How does a binder grip a surface where greasy and aromatic side chains lie among charged groups and backbone atoms that need hydrogen bonds? That is the problem posed by this site on an SRCR domain of human scavenger receptor cysteine-rich type 1 protein M160.

Target sequence: LRLADGSNNCSGRVEVRIHEQWWTICDQNWKNEQALVVCKQLGCPFSVFGSRRAKPSNEARDIWINSISCTGNESALWDCTYDGKAKRTCFRRSDAGVICS

Starting nanobody: EVQLLESGGGEVQPGGSLRLSCAASGFTISDYAMSWYRQAPGKQREWVSTILPDGATTYAESVKGRFTISRDNAKNTLYLQMSSLRAEDTAVYYCAKPKTIKLSALGDEDRQYWGQGTLVTVKP

Co-folded model of the target and the binder:
Amino acid sequence: LRLADGSNNCSGRVEVRIHEQWWTICDQNWKNEQALVVCKQLGCPFSVFGSRRAKPSNEARDIWINSISCTGNESALWDCTYDGKAKRTCFRRSDAGVICS
Amino acid sequence: EVQLLESGGGEVQPGGSLRLSCAASGFTISDYAMSWYRQAPGKQREWVSTILPDGATTYAESVKGRFTISRDNAKNTLYLQMSSLRAEDTAVYYCAKPKTIKLSALGDEDRQYWGQGTLVTVKP
Repeated sequence: LRLADGSNNCSGRVEVRIHEQWWTICDQNWKNEQALVVCKQLGCPFSVFGSRRAKPSNEARDIWINSISCTGNESALWDCTYDGKAKRTCFRRSDAGVICS
Repeated sequence: EVQLLESGGGEVQPGGSLRLSCAASGFTISDYAMSWYRQAPGKQREWVSTILPDGATTYAESVKGRFTISRDNAKNTLYLQMSSLRAEDTAVYYCAKPKTIKLSALGDEDRQYWGQGTLVTVKP
């Protein structure tokens, strides 16, 4: 897990390492519960009001996860689930991010 | 009971094509990130391709542009269409179903159910 292209070590595009490749996450299904888990896992500030999704800046990736579901209580993003019954398609291919505060 | 049965392997000339099938039972294939892996003689098993529940596909760089993963949800069957085959593609090909829908099961060989494999041989 890493944050890329952010203004500091606690903001940026969320990337996960799967199969030796960095995968991104579609922002259309990205909620504050997921952002909270990411910020907590990275040891960043993670108050509910300051840990939110952010539209990432500069790079479309070819590899992404369309939907992730977290409760917000997970200690790591790896314990969240990918949605087996996706309700939305990632039409714009915009990457999910966080601003941890 | 989870069962995965691969078929469609065989011998092929370089530049040739094959289509692999994986008949799945005991679960609904479209609920999981289904994958193909392969193992060449004397080498570690390597990931080839994954299709996600929403239909998005990803490929290892070594097969990108030559292989296509797909599925038929009505038949509960996963496919791998292979084209432009090379000698380095010679391997036993495995269908894999993750044990859970947690992200930790993506990319972790220890968290997969495996089929028996089907051998693909690309002649020198």

Nothing here is measured in the laboratory: structures and binding effects alike are computed predictions. Numbering is sequential along each chain and follows no antibody scheme. Each variant is compared with the reference, the best design so far.

## Glycine at 101

What does I101G do in the binder's CDR3 loop? It is predicted to impair binding, so the starting design remains the reference. Gly101 keeps the backbone hydrogen bond to target Tyr82 but loses isoleucine's packing against target Thr81 and Tyr82. Glycine may also loosen the loop.

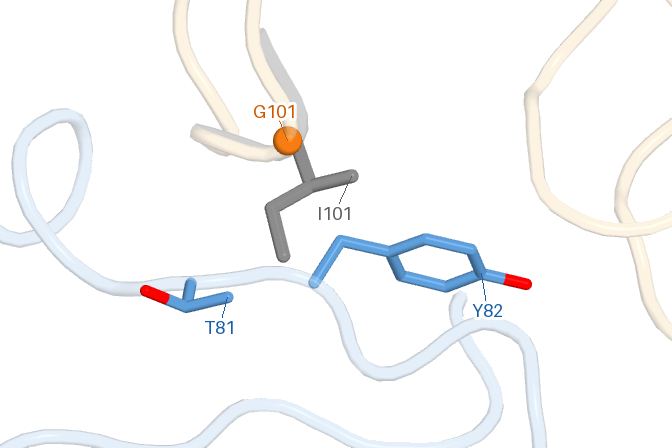
I101G beside target Thr81 and Tyr82, with the old side chain gray, the new residue orange and the target blue. Each close-up shows one of several predicted models, with close polar atoms joined by dashes; the text goes by what most predictions agree on, which may be fewer bonds.

## Larger residues in three loops

What follows from A33Y, L52Y, P53R and G107V together? They are predicted to improve binding greatly, and this variant becomes the reference.

The binder shifts position. Tyr33 still lies against target Tyr82, while Tyr52 keeps leucine's contact with target Trp23 and adds Gly84 and Ala86. Arg53 hydrogen-bonds to the target backbone at Asp83 and Gly84, despite the nearby positive charge of Lys85; unlike proline, it has a backbone NH to offer. Val107 rests on target Ile18, His19 and Trp78, where glycine made little contact. Binder Asp54 also gains hydrogen bonds to the target backbone. No single replacement can take the credit.

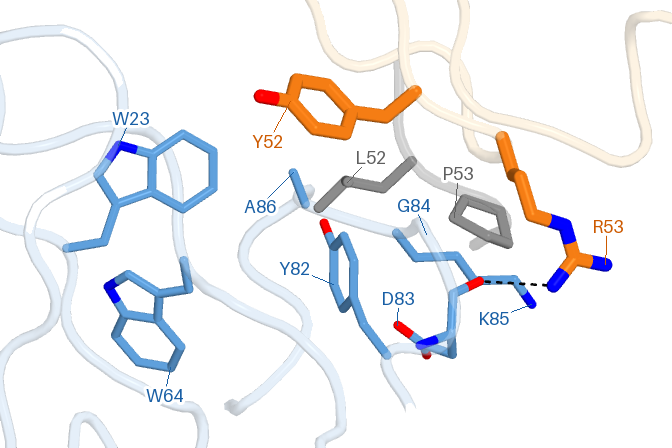
P53R and L52Y near target Trp23 and the stretch from Tyr82 to Ala86.

## Three reversions and a threonine

How do Y33A, Y52L, R53P and A56T fare? The set is predicted to be very harmful and is discarded. The binder moves again, with Leu52 touching only target Trp23, and Pro53 and Asp54 lacking the earlier bonds to the target backbone. Thr56 loses alanine's packing on target Ala86 and Lys87. Binder Val107 remains but apparently cannot compensate.

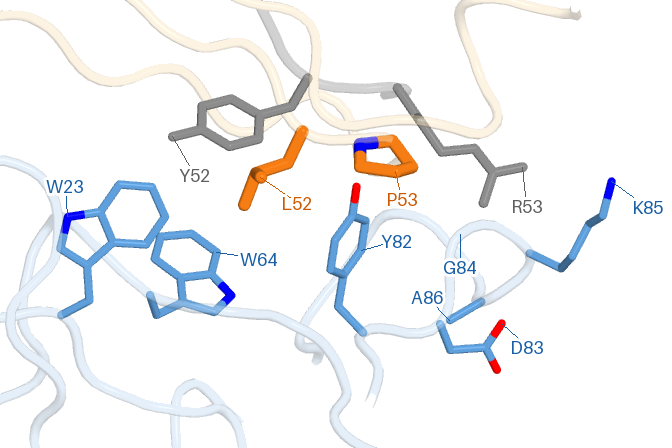
R53P and Y52L near target Trp23, Tyr82 and Gly84.

## Histidine at 52

Does ring type matter in Y52H? This replacement is predicted to impair binding, so Tyr52 stays. Histidine still meets target Trp23 and Ala86 and adds a hydrogen bond to Tyr82, but loses Gly84. Binder Asp54 also loses its bond to target Ala86. The larger tyrosine ring probably covers this patch better.

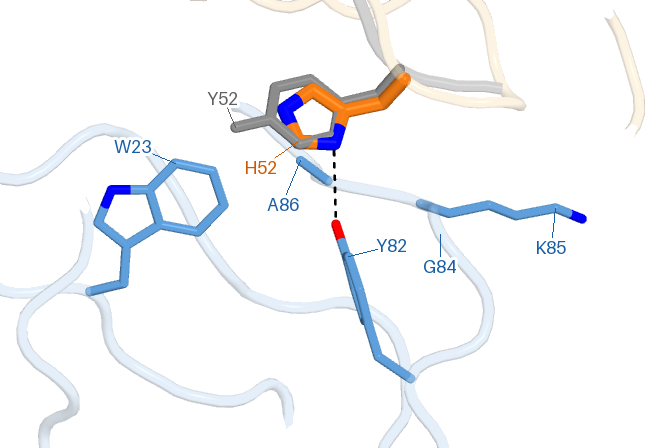
Y52H among target Trp23, Tyr82, Gly84 and Ala86.

## Branched side chains and glycine

What about Y33I, A56V, T58V and I101G? Together they are predicted to be harmful, and the reference stands. Ile33 adds contact with target Gly84, Val56 trades target Lys87 for Arg88, and Val58 keeps threonine's partners. Gly101 again loses target Thr81. Its earlier result makes it a suspect, though the effect is not isolated here.

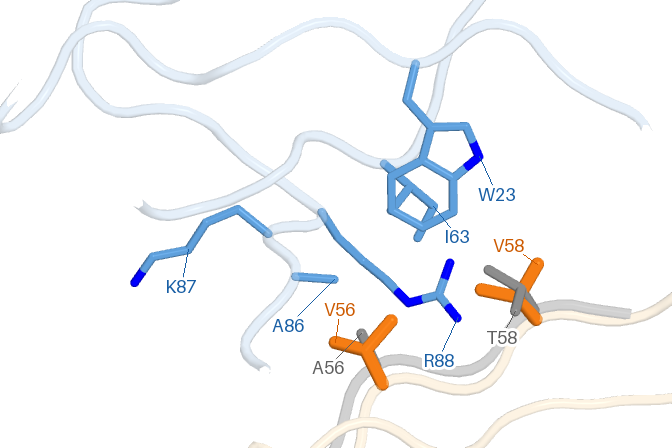
A56V and T58V beside target Trp23, Ile63, Ala86 and Arg88.

## CDR2 and position 107

What happens with Y52F, R53P, T58V and V107G? The combination is predicted to impair binding and is dropped. In a shifted complex, Phe52 and Pro53 both lean on target Tyr82, giving up their predecessors' contacts along target residues 83 to 86. Val58 packs as before, while Gly107 only grazes the patch that valine covered. Losses in either loop could be responsible.

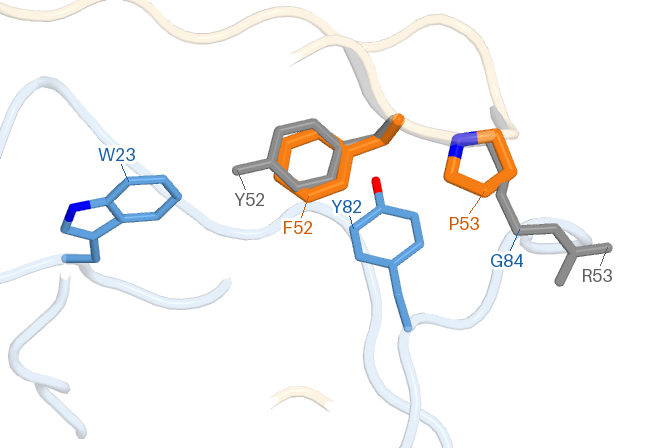
R53P and Y52F near target Trp23, Tyr82 and Gly84, with the old binder overlaid on the new pose.

## Three neighbors in CDR2

How does the loop respond to Y52V, R53H and D54E? These replacements are predicted to be harmful, and none is kept. As the binder repositions, Val52 retains only target Trp23, and His53 lies against target Trp64, Ala86 and Phe91 without arginine's hydrogen bonds. Glu54 finds no lasting partner. The new packing seems a poor exchange for bonds to the target backbone.

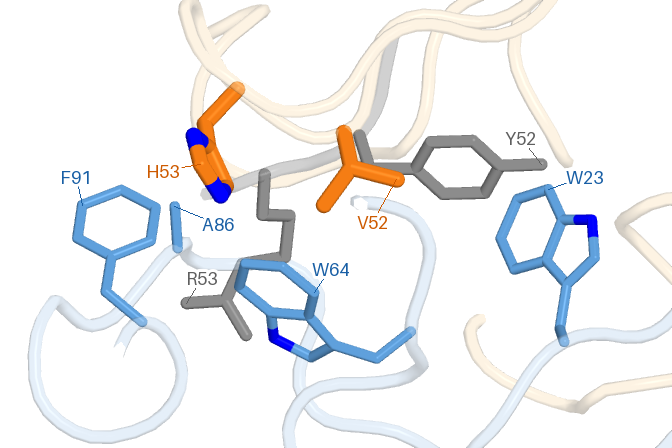
R53H and Y52V near target Trp23, Trp64, Ala86 and Phe91, with the old binder overlaid on the new pose.

## Proline, phenylalanine and valine

What do Y33P, Y52F and A56V bring? They are predicted to impair binding, leaving the reference unchanged. Pro33 touches target Gly84 instead of Tyr82, and Phe52 spreads over target Trp23, Tyr82, Lys85 and Ala86. Val56 reaches target Arg88, while it and binder Asp54 let go of target Lys87. These mixed changes do not clearly explain the result.

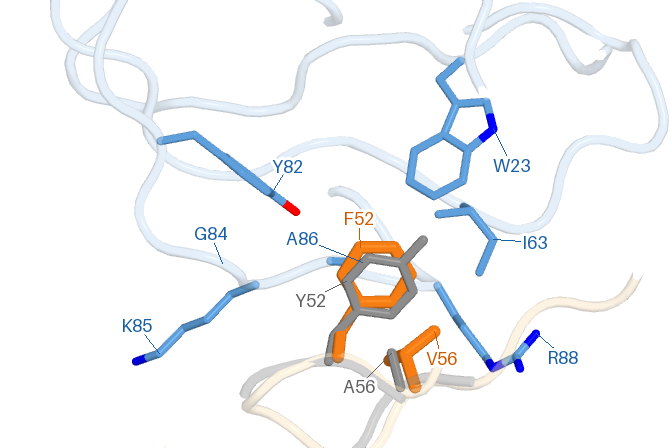
Y52F and A56V among target Trp23, Tyr82, Ala86 and Arg88.

## Alanine at 101

What is the effect of I101A? It is predicted to improve binding slightly, and Ala101 enters the reference. The backbone bond to target Tyr82 survives while packing on Thr81 disappears, so the contacts do not explain the gain. Isoleucine's bulk seems dispensable here, and alanine may restrain the loop more than glycine, which was tested in other backgrounds.

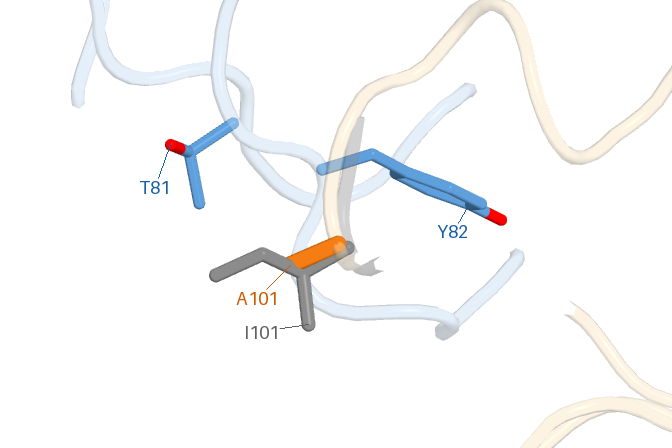
I101A beside target Thr81 and Tyr82.

## Leucine at 112

Does Q112L, late in CDR3, make a difference? It is predicted to be harmless but offers no advantage, so Gln112 stays. Neither side chain holds a lasting contact with the target, which probably explains the indifference.

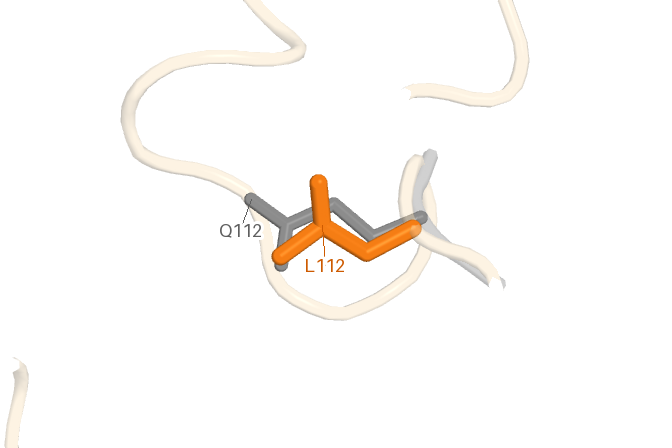
Q112L, with no target residue near enough to draw.

## Tryptophan and a branched CDR3

What comes of R53W, L103I, S104V and V107T? They are predicted to impair binding severely and are discarded. In the reference, Leu103 and Ser104 pair with the target backbone at Trp78, and Leu103 also at Cys80. Val107 covers target Ile18 and Trp78, and Arg53 bonds to target Asp83 and Gly84. The variant cannot be placed reliably, so its contacts are unknown.

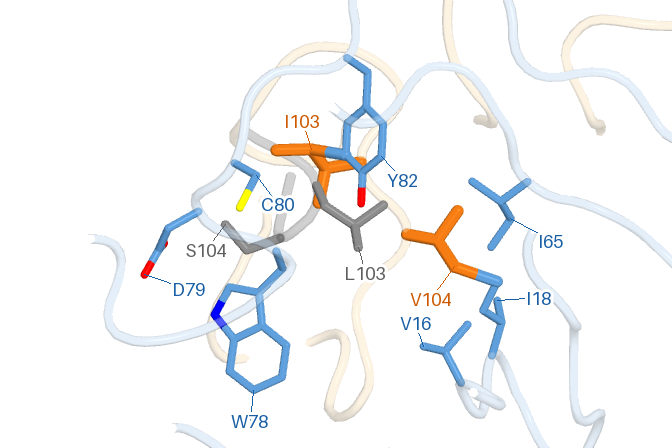
L103I and S104V with target Ile65, Trp78, Cys80 and Tyr82.

## Moving the tyrosines

How do Y52L, T58I, L106Y and V107Y compare? This set is predicted to be very harmful, and the reference holds. Leu52 and Ile58 keep the existing partners. Tyr106 adds target His19, Trp23 and Tyr82, but Tyr107 loses target Trp78, and binder Arg53 stops packing on target Gly84 and Lys85. Two bulky rings may disturb the fit, though the contacts hardly explain so large an effect.

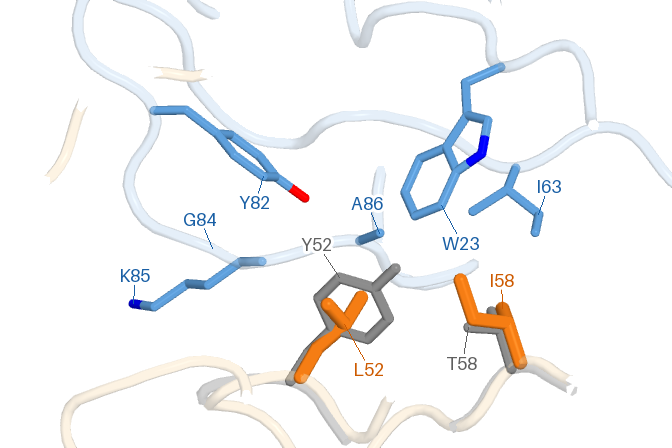
Y52L and T58I near target Trp23, Ile63 and Ala86.

## Proline, asparagine and valine

What results from Y33P, D54N and T58V? The trio is predicted to be slightly helpful and is carried forward. Pro33 keeps target Gly84 but releases Tyr82, which binder Tyr52 now touches. Asn54 preserves aspartate's contacts with target Lys85 and Ala86, suggesting that a negative charge is unnecessary. Val58 only brushes target Trp23, where threonine packed. Their separate contributions are unresolved.

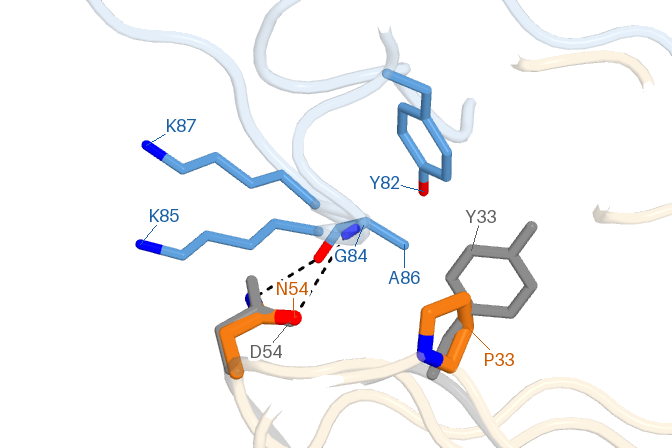
D54N and Y33P beside target Tyr82, Gly84, Lys85 and Ala86.

## An isomer at 103

What does moving one methyl group, in L103I, do? It is predicted to impair binding severely, so Leu103 stays. Leucine nestles among target Ile65, Ile68, Trp78 and Tyr82 while its backbone bonds to Trp78 and Cys80. With isoleucine, no dependable complex emerges. Branching next to the backbone may spoil both the fit and those bonds, and could suffice to explain the earlier Ile103 variant.

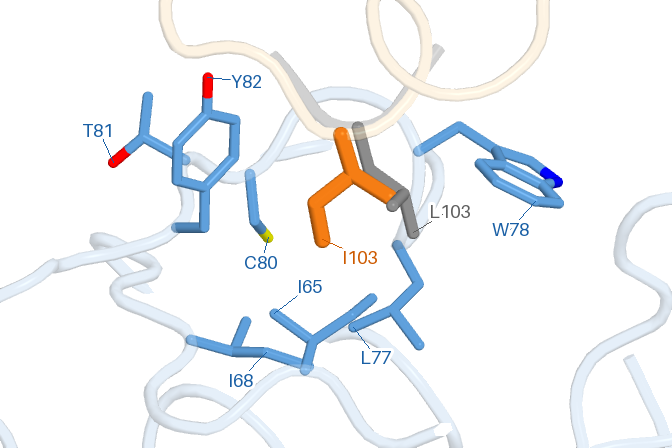
L103I with target Ile65, Ile68, Trp78 and Tyr82.

## Glutamate, methionine and tyrosine

Where do A56E, L103M and L106Y lead? They are predicted to be harmful and are not kept. Glu56 forms a salt bridge with target Arg88, Met103 keeps the backbone bonds but trades target Ile65 for Leu77, and Tyr106 leaves target Ile18 and bonds to Tyr82. Meanwhile, binder Tyr52 loses target Trp23 and Gly84, and binder Arg111 loses its salt bridge to target Asp79. These losses may outweigh the gains.

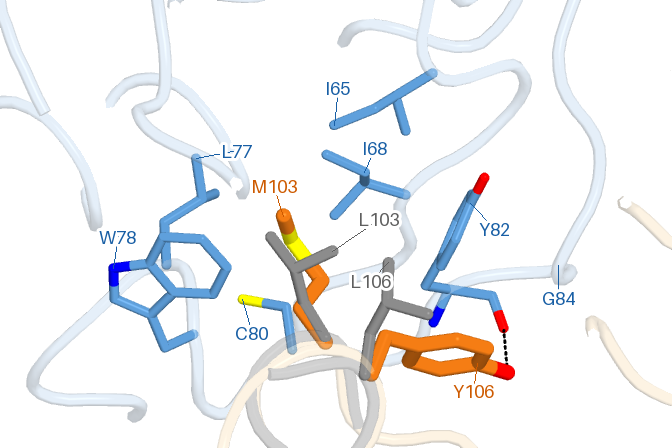
L103M and L106Y among target Ile65, Leu77, Trp78 and Tyr82.

## What this target wants

The best design overall carries A33P, L52Y, P53R, D54N, T58V, I101A and G107V, and is predicted to bind far better than the start.

Final sequence: EVQLLESGGGEVQPGGSLRLSCAASGFTISDYPMSWYRQAPGKQREWVSTIYRNGATVYAESVKGRFTISRDNAKNTLYLQMSSLRAEDTAVYYCAKPKTAKLSALVDEDRQYWGQGTLVTVKP

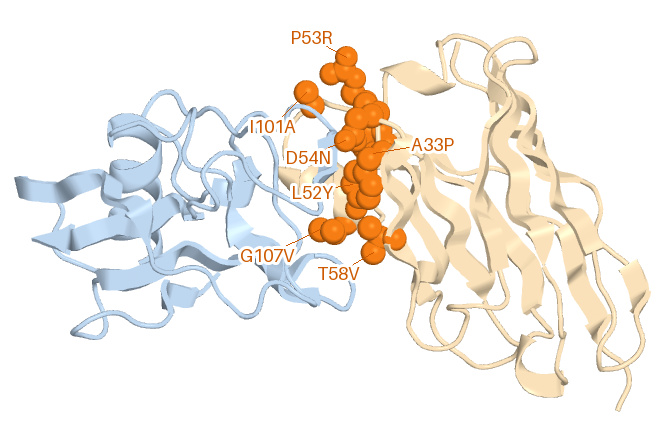
The final complex, with the target pale blue, the binder pale orange and side chains that differ from the start as orange spheres.

The predictions favor a binder that hydrogen-bonds to the target's backbone with two loops. In CDR3, positions 101, 103 and 104 pair with target Tyr82, Cys80 and Trp78. Leucine is favored at 103 and alanine suffices at 101, while the aliphatic Leu106 and Val107 cover target Ile18.

In CDR2, the favored arrangement has tyrosine at 52 spanning target Trp23 and Ala86, with arginine at 53 and asparagine or aspartate at 54 bonding to the target backbone. A small alanine sits at 56. Binder positions 33 and 58 appear more tolerant, and Tyr37 and Trp47 in the framework add hydrogen bonds to target His19.

Single replacements argue against isoleucine at 103, glycine at 101 and histidine at 52. The predictions also disfavor proline at 53, larger residues at 56 and tyrosine at 106 or 107, though less certainly, because those replacements appear only in combination.